User: The target is the bacterial flagellar protein FliT.

Target sequence: MSSSLKESLSRLAACYNLYADRLVSWISSVESAKDIDKVISSLSELETEFIDKAKMLGEEVEAKRIEIRKNEEKNIKLYDAVISVGAEQEFNEASSAVHQVAALRVSALREMEKIKEKIRLEILKNNSARTLNKKYNRNERKGRRVDGKI

Starting minibinder: MSKKEILKLIIELRIEYLGFLKYFLKLMDQFSHVNKNDEKYKKLYKQLEESIKEYKKRKKEFEKEEK

In silico complex, binder last:
Amino acid sequence: MSSSLKESLSRLAACYNLYADRLVSWISSVESAKDIDKVISSLSELETEFIDKAKMLGEEVEAKRIEIRKNEEKNIKLYDAVISVGAEQEFNEASSAVHQVAALRVSALREMEKIKEKIRLEILKNNSARTLNKKYNRNERKGRRVDGKI
Amino acid sequence: MSKKEILKLIIELRIEYLGFLKYFLKLMDQFSHVNKNDEKYKKLYKQLEESIKEYKKRKKEFEKEEK
């Protein structure tokens, strides 16, 4: 491998910091969103962009950790490898970025749950109104969002 | 897009989140050289584990009660 553990950790940190910035922006956009389907689609696109890249970089760090093992120690921890090559700064930066994204994803999951519950309640309310109005489907196939206020 | 279509997108996205949350927990173990009892990380680990458990429970309930 041409890259070092130090370089791999730096790339991982950079990826996760960008991911964190995108998550912060997404969470902020939920508060002002008028078009919920665009908000959900944008998170799906964001996650698709970063999930594979993040996993690939994590696997790269793992591969570099394994290359650094000495005396065939299969259980050498990542930090032990970090110490052996003097990459403590890069490790701390990567660790901070990973933990930040983990926390932001918990926040994003909570925002998704709020949206889901709001929509579920709106569907239940519409079903009650439709039952009183005509029993079985009259305008279900219109697809118009009359109560959404556009 | 209809409200039911939006719900489907949310459900699909949460399934992707479950897969990545499991990876995150494994990855954070590698970066948790520092004591897991450290207050700023201890809470996060608990939140991640609870999120995975909650999601699995809700997915199971959703499949059971859905038409």

All structures and outcomes here are computed predictions, not measurements.

Does the binder edit Leu13Ile sacrifice predicted binding strength?

Reply: No, predicted strength is preserved. In the binder's first helix, Leu13 rests against target Leu43, Ser44 and Met112, whereas isoleucine meets Ile40. One hydrophobic contact seems to substitute for another. The starting design remains the baseline, the best so far.

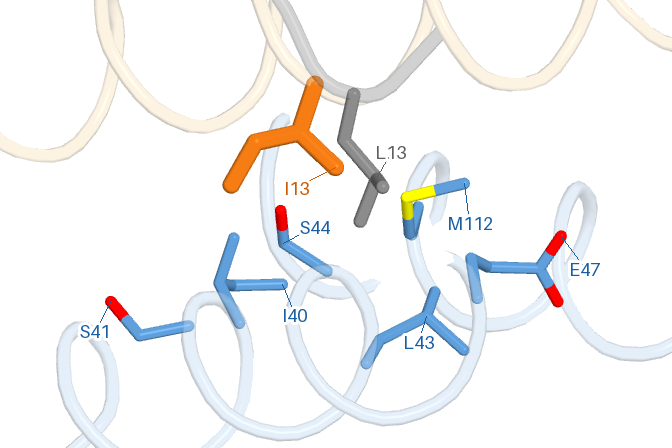
Leu13Ile near target Ile40, Leu43, Ser44 and Met112, with the old side chain gray, the new one orange and target residues blue. Here and below, any dashes link polar atoms that lie close in one sampled model; the description keeps to bonds found in a majority of the models.

User: Does the Val34Gly mutant lose predicted affinity?

Reply: No, it gains predicted affinity and becomes the baseline. Neither residue at this loop position touches the target steadily, though binder Ile11 now meets target Lys116. Glycine may let the loop settle differently, but the contacts offer no clear explanation.

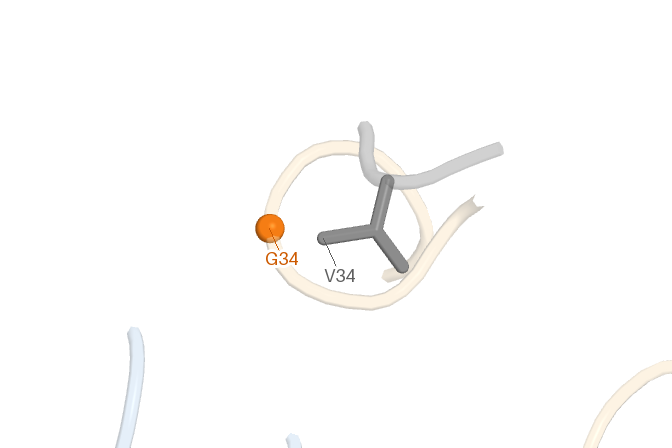
Val34Gly, with no target residue near enough to show.

User: With Lys3Asn, Ile6Gln and Ser32Asp, would the binder be expected to hold on more firmly?

Reply: Yes, more firmly in the model, and all three carry forward. Early in the first helix, Asn3 gives up lysine's salt bridge to target Glu122 but still touches Ile123. Gln6 hydrogen-bonds to target Asp37, which isoleucine could only lean against, and adds contact with Ile36. Position 32 makes no steady contact either way. The new bond may help, but no edit is isolated.

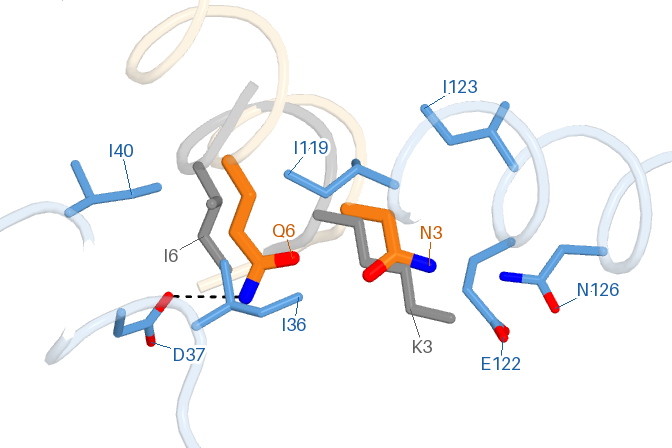
Ile6Gln and Lys3Asn near target Ile36, Asp37, Ile119, Glu122 and Ile123.

User: Is Leu7Gln predicted to bind worse than the baseline?

Reply: Yes, far worse in the prediction, so leucine stays. Leu7 lies against target Ile119 and Ile123, while the mutant cannot be placed reliably on the target. A polar amide probably suits this greasy patch poorly.

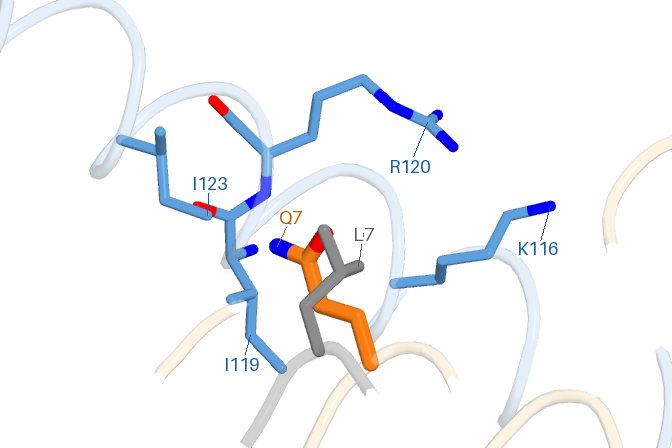
Leu7Gln overlaid on the baseline's pose, near target Lys116, Ile119 and Ile123.

User: Is the Gln6Ile, Leu9Met and Leu13Ile mutant a stronger predicted binder?

Reply: No, it is predicted to be weaker and is set aside. Met9 engages target Ile40 more than leucine does, and Ile13 trades target Leu43 for Ile40. Ile6 loses the hydrogen bond to target Asp37. That loss is a plausible cause, since Leu13Ile alone is neutral earlier, but Met9 could also contribute.

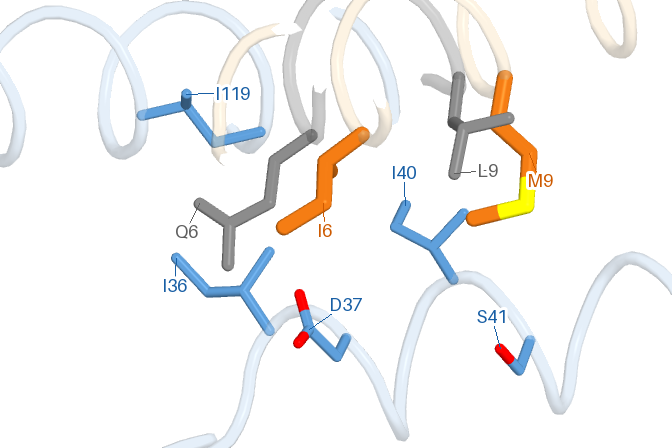
Gln6Ile and Leu9Met near target Ile36, Asp37, Ile40 and Ile119.

User: Do His33Val, Tyr45His and Leu48Trp sacrifice predicted strength?

Reply: Yes, the predicted loss is large, and the baseline stands. In the loop, Val33 keeps histidine's contact with target Tyr79. In the second helix, His45 loses tyrosine's glancing touch on target His99. Trp48 presses on target Ala102, which leucine only grazes, while binder Leu44 loses that contact. Tryptophan may crowd the site, though these shifts hardly explain such a drop.

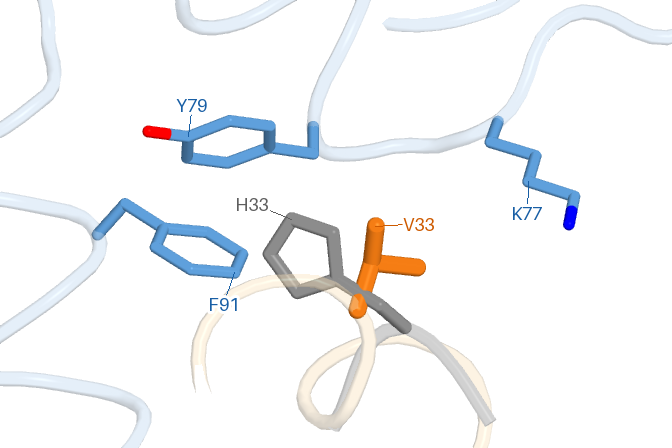
His33Val near target Lys77, Tyr79 and Phe91.

User: Does the Asn3Gln, Ile10Phe and Leu13Gln mutant lose predicted affinity?

Reply: Yes, predicted affinity falls, so none is kept. Gln3 adds a hydrogen bond to target Asn126, and Phe10 adds target Ile119 to isoleucine's contacts. Gln13 bonds to target Ser44 but leaves Leu43. Meanwhile, binder Gln6 loses target Ile36 and Ile119. The new bonds may not repay the disturbed hydrophobic packing.

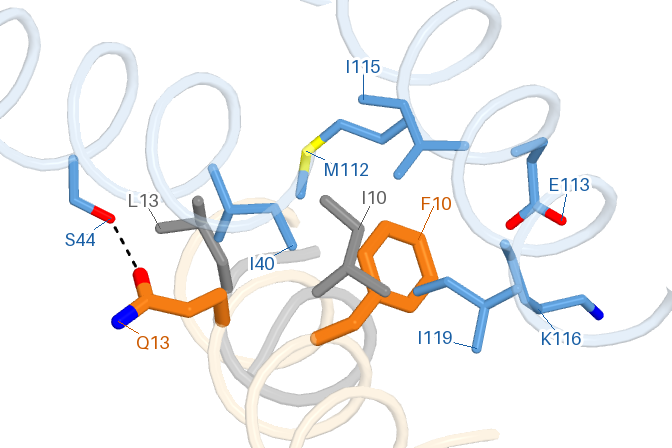
Ile10Phe and Leu13Gln near target Ile40, Ser44, Met112 and Ile119.

User: Would Leu18Phe, Phe24Met and Met28Trp give a firmer predicted hold?

Reply: No, the modelled hold is less firm, and the baseline stays. Along the first helix, Phe18 touches target Leu109 as leucine does. Met24 retains target Val101 and Ala102 but loses the ring's contacts with Tyr16 and Arg105. Trp28 hydrogen-bonds to target His99 but leaves Ala102. The lost packing may matter, though no single edit can be blamed.

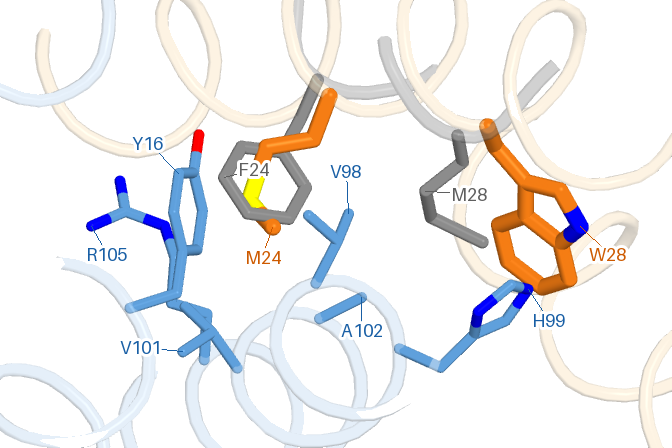
Phe24Met and Met28Trp near target Tyr16, His99, Ala102 and Arg105.

User: Is the Leu21Ser, Phe24Asn and Met28Gln mutant predicted to bind worse?

Reply: No, it is predicted to bind better and becomes the baseline. Ser21 hydrogen-bonds to target Arg105, which leucine only brushes. Asn24 exchanges phenylalanine's broad packing for a hydrogen bond to target Tyr16. Gln28 keeps target His99 but drops Ala102. Binder Phe20 also gains target Tyr19 and Ala54. Smaller polar residues may let the helix seat better here, but the credit belongs to the set.

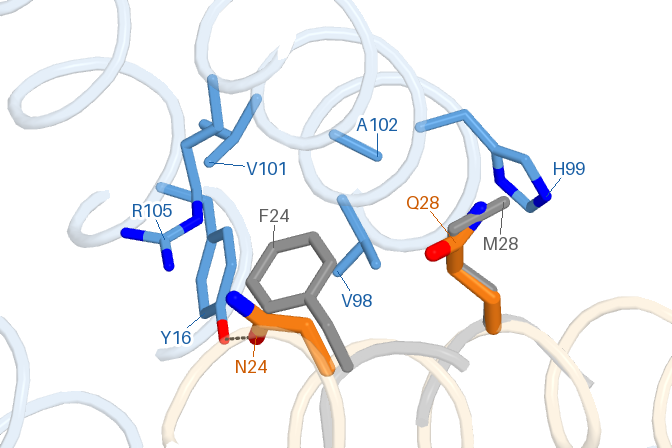
Phe24Asn and Met28Gln near target Tyr16, His99, Ala102 and Arg105.

User: Do Asn35Phe, Tyr41Ala and Arg58Lys make a stronger predicted binder?

Reply: No, a weaker one by prediction, so they are dropped. Phe35 gives the loop a new contact with target Arg65. In the second helix, Ala41 loses tyrosine's light touch on target His99, and Lys58, like arginine, puts positive charge near target Lys116. These contacts leave the decline unexplained.

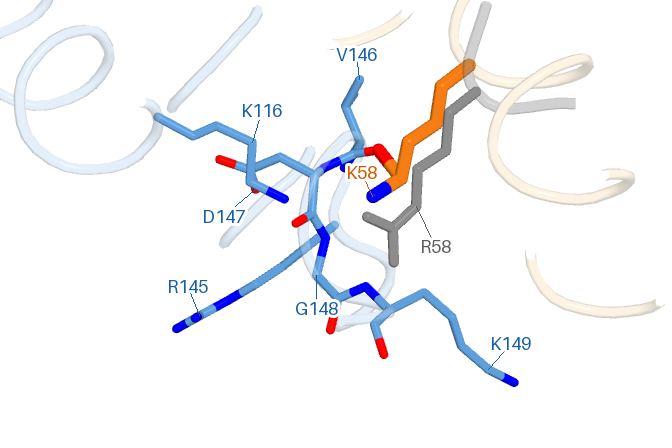
Arg58Lys near target Lys116, Arg145 and Asp147.

User: Does Asn24Arg sacrifice predicted strength?

Reply: Yes, predicted strength suffers, and asparagine stays. Arginine touches target Ala102 but forfeits the hydrogen bond to Tyr16 and brings positive charge beside Arg105. The lost bond and the repulsion probably both count.

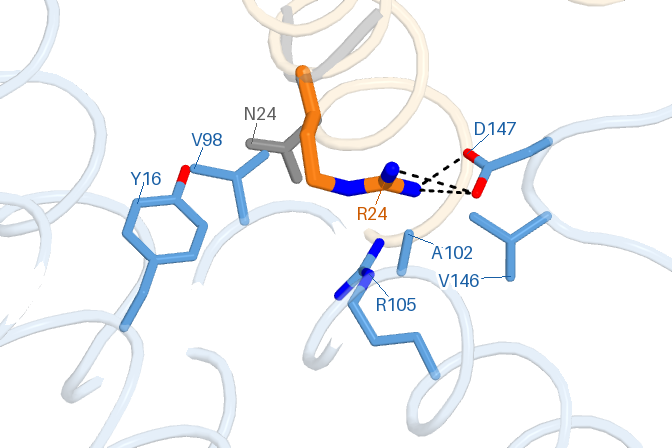
Asn24Arg near target Tyr16, Ala102 and Arg105.

User: Does the Tyr41Ala, Tyr55Leu and Phe62Tyr mutant lose predicted affinity?

Reply: Yes, predicted affinity is lost, and the baseline remains. All three sit in the second helix. Leu55 cannot make tyrosine's hydrogen bond to target Glu113, Ala41 again leaves target His99, and position 62 has no steady contact before or after. The missing bond is a suspect, but so is Tyr41Ala, which appears in two weaker mutants.

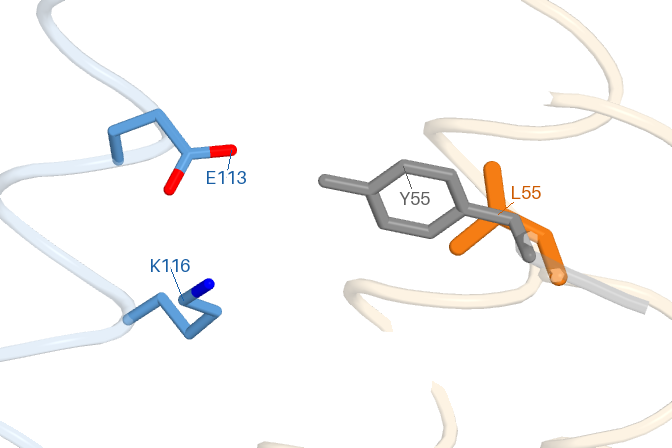
Tyr55Leu near target Glu113 and Lys116.

User: With Leu7Val, Leu13Phe and Ser21Ala, is a firmer hold expected?

Reply: No, the expected hold is about the same, so the baseline is unchanged. Val7 keeps target Ile119 but loses Lys116 and Ile123. Phe13 matches leucine's contacts with target Leu43, Ser44 and Met112. Ala21 loses the hydrogen bond to target Arg105. Unless the effects cancel, that bond seems dispensable, and position 7 accepts a smaller hydrophobic residue.

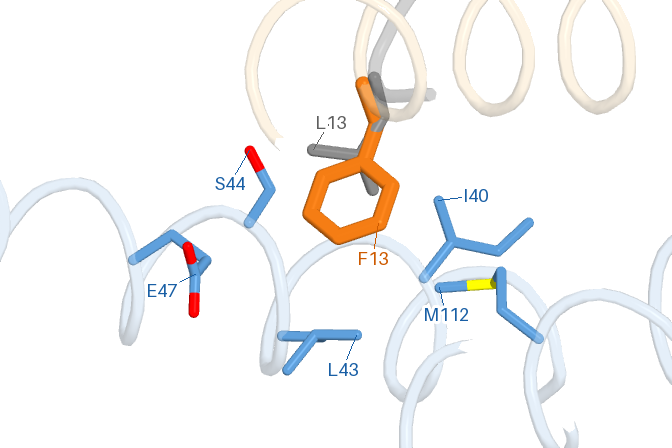
Leu13Phe near target Leu43, Ser44 and Met112.

User: Is the Gln6Glu, Leu27Ile and Phe31Trp mutant predicted to bind worse?

Reply: Yes, far worse in the model, and it is discarded. Glu6 replaces the hydrogen bond to target Asp37 with a like-charge encounter. Ile27 keeps target Val98 but loses Tyr16. At the first helix's far end, Trp31 occupies phenylalanine's pocket, lined by target Leu9, Leu12, Leu78, Phe91 and Val98, while binder Gln30 loses its bond to target Glu62. Repulsion and crowding are both plausible causes.

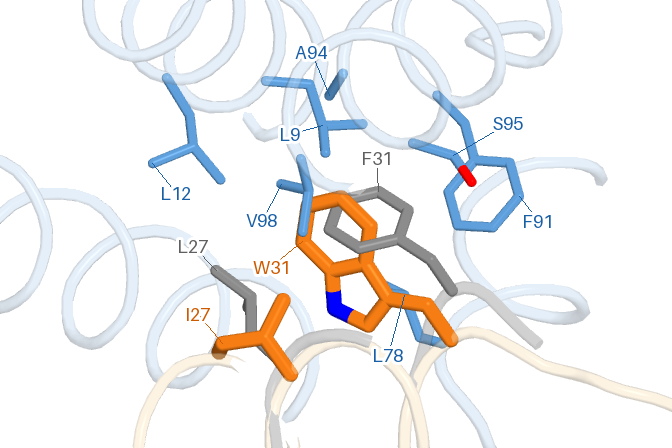
Phe31Trp and Leu27Ile near target Leu9, Leu12, Phe91 and Val98.

User: Is Ser2Thr a stronger predicted binder?

Reply: No, it is predicted to be equivalent, and serine stays. Neither residue at the binder's tip contacts the target steadily, so the extra methyl probably matters little. Binder Gln28 picks up target Ala102 without evident benefit.

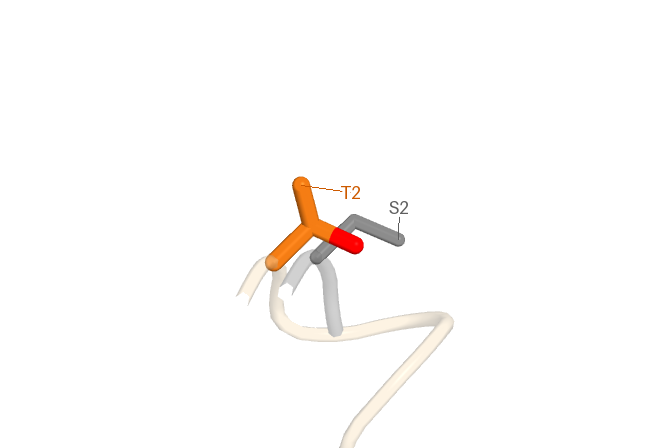
Ser2Thr, with no target residue within range.

User: Does Phe20Met sacrifice predicted strength?

Reply: Yes, predicted strength drops, so phenylalanine stays. Midway along the first helix, its ring contacts target Tyr19, Ile51, Ala54, Lys55 and Arg105. Methionine keeps only Ile51 and Arg105, suggesting that a slim, flexible chain underfills this site.

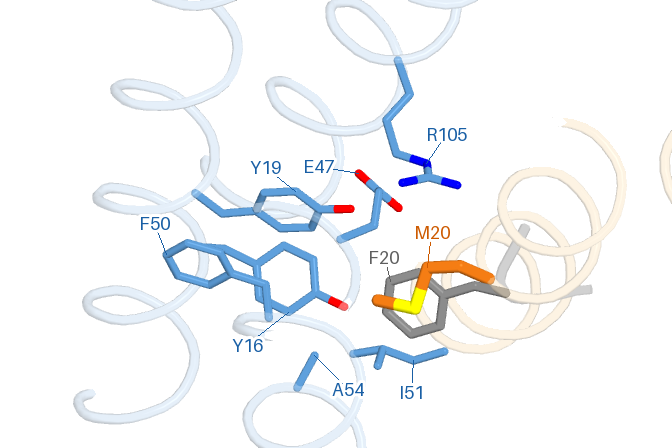
Phe20Met near target Tyr19, Ile51, Ala54 and Arg105.

User: Which design is best overall?

Reply: The one carrying Lys3Asn, Ile6Gln, Leu21Ser, Phe24Asn, Met28Gln, Ser32Asp and Val34Gly. It is predicted to bind far better than the start, with a confidently modelled interface.

Final sequence: MSNKEQLKLIIELRIEYLGFSKYNLKLQDQFDHGNKNDEKYKKLYKQLEESIKEYKKRKKEFEKEEK

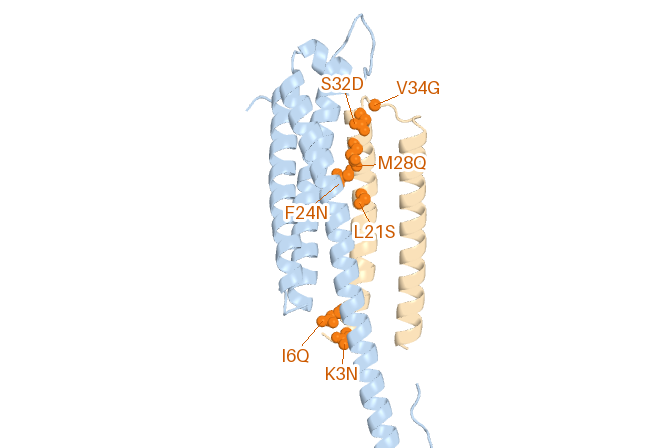
The final complex, with the target pale blue, the binder pale orange and side chains that differ from the start as orange spheres.

User: What does FliT want from a binder?

Reply: The predictions favor a long first helix with hydrophobic anchors: Leu7 against target Ile119 and Ile123, Ile10 and Leu13 by target Met112, and Phe20 against target Tyr19 and Ile51. Position 13 accepts several hydrophobic shapes. Binder Tyr17 by target Arg105 and Phe31 in its pocket also make broad contacts, though neither is tested alone.

Among these anchors, the predictions favor neutral polar residues: Gln6 bonding to target Asp37, Asn24 bonding to target Tyr16, and a small residue at 21. Binder Arg14 and Tyr55 both pair with target Glu113, and glycine is preferred to valine at loop position 34.

They disfavor glutamine at 7, methionine at 20 and arginine at 24. With less certainty, since these edits come in groups, they also disfavor an acid at 6 and tryptophan at 28, 31 or 48.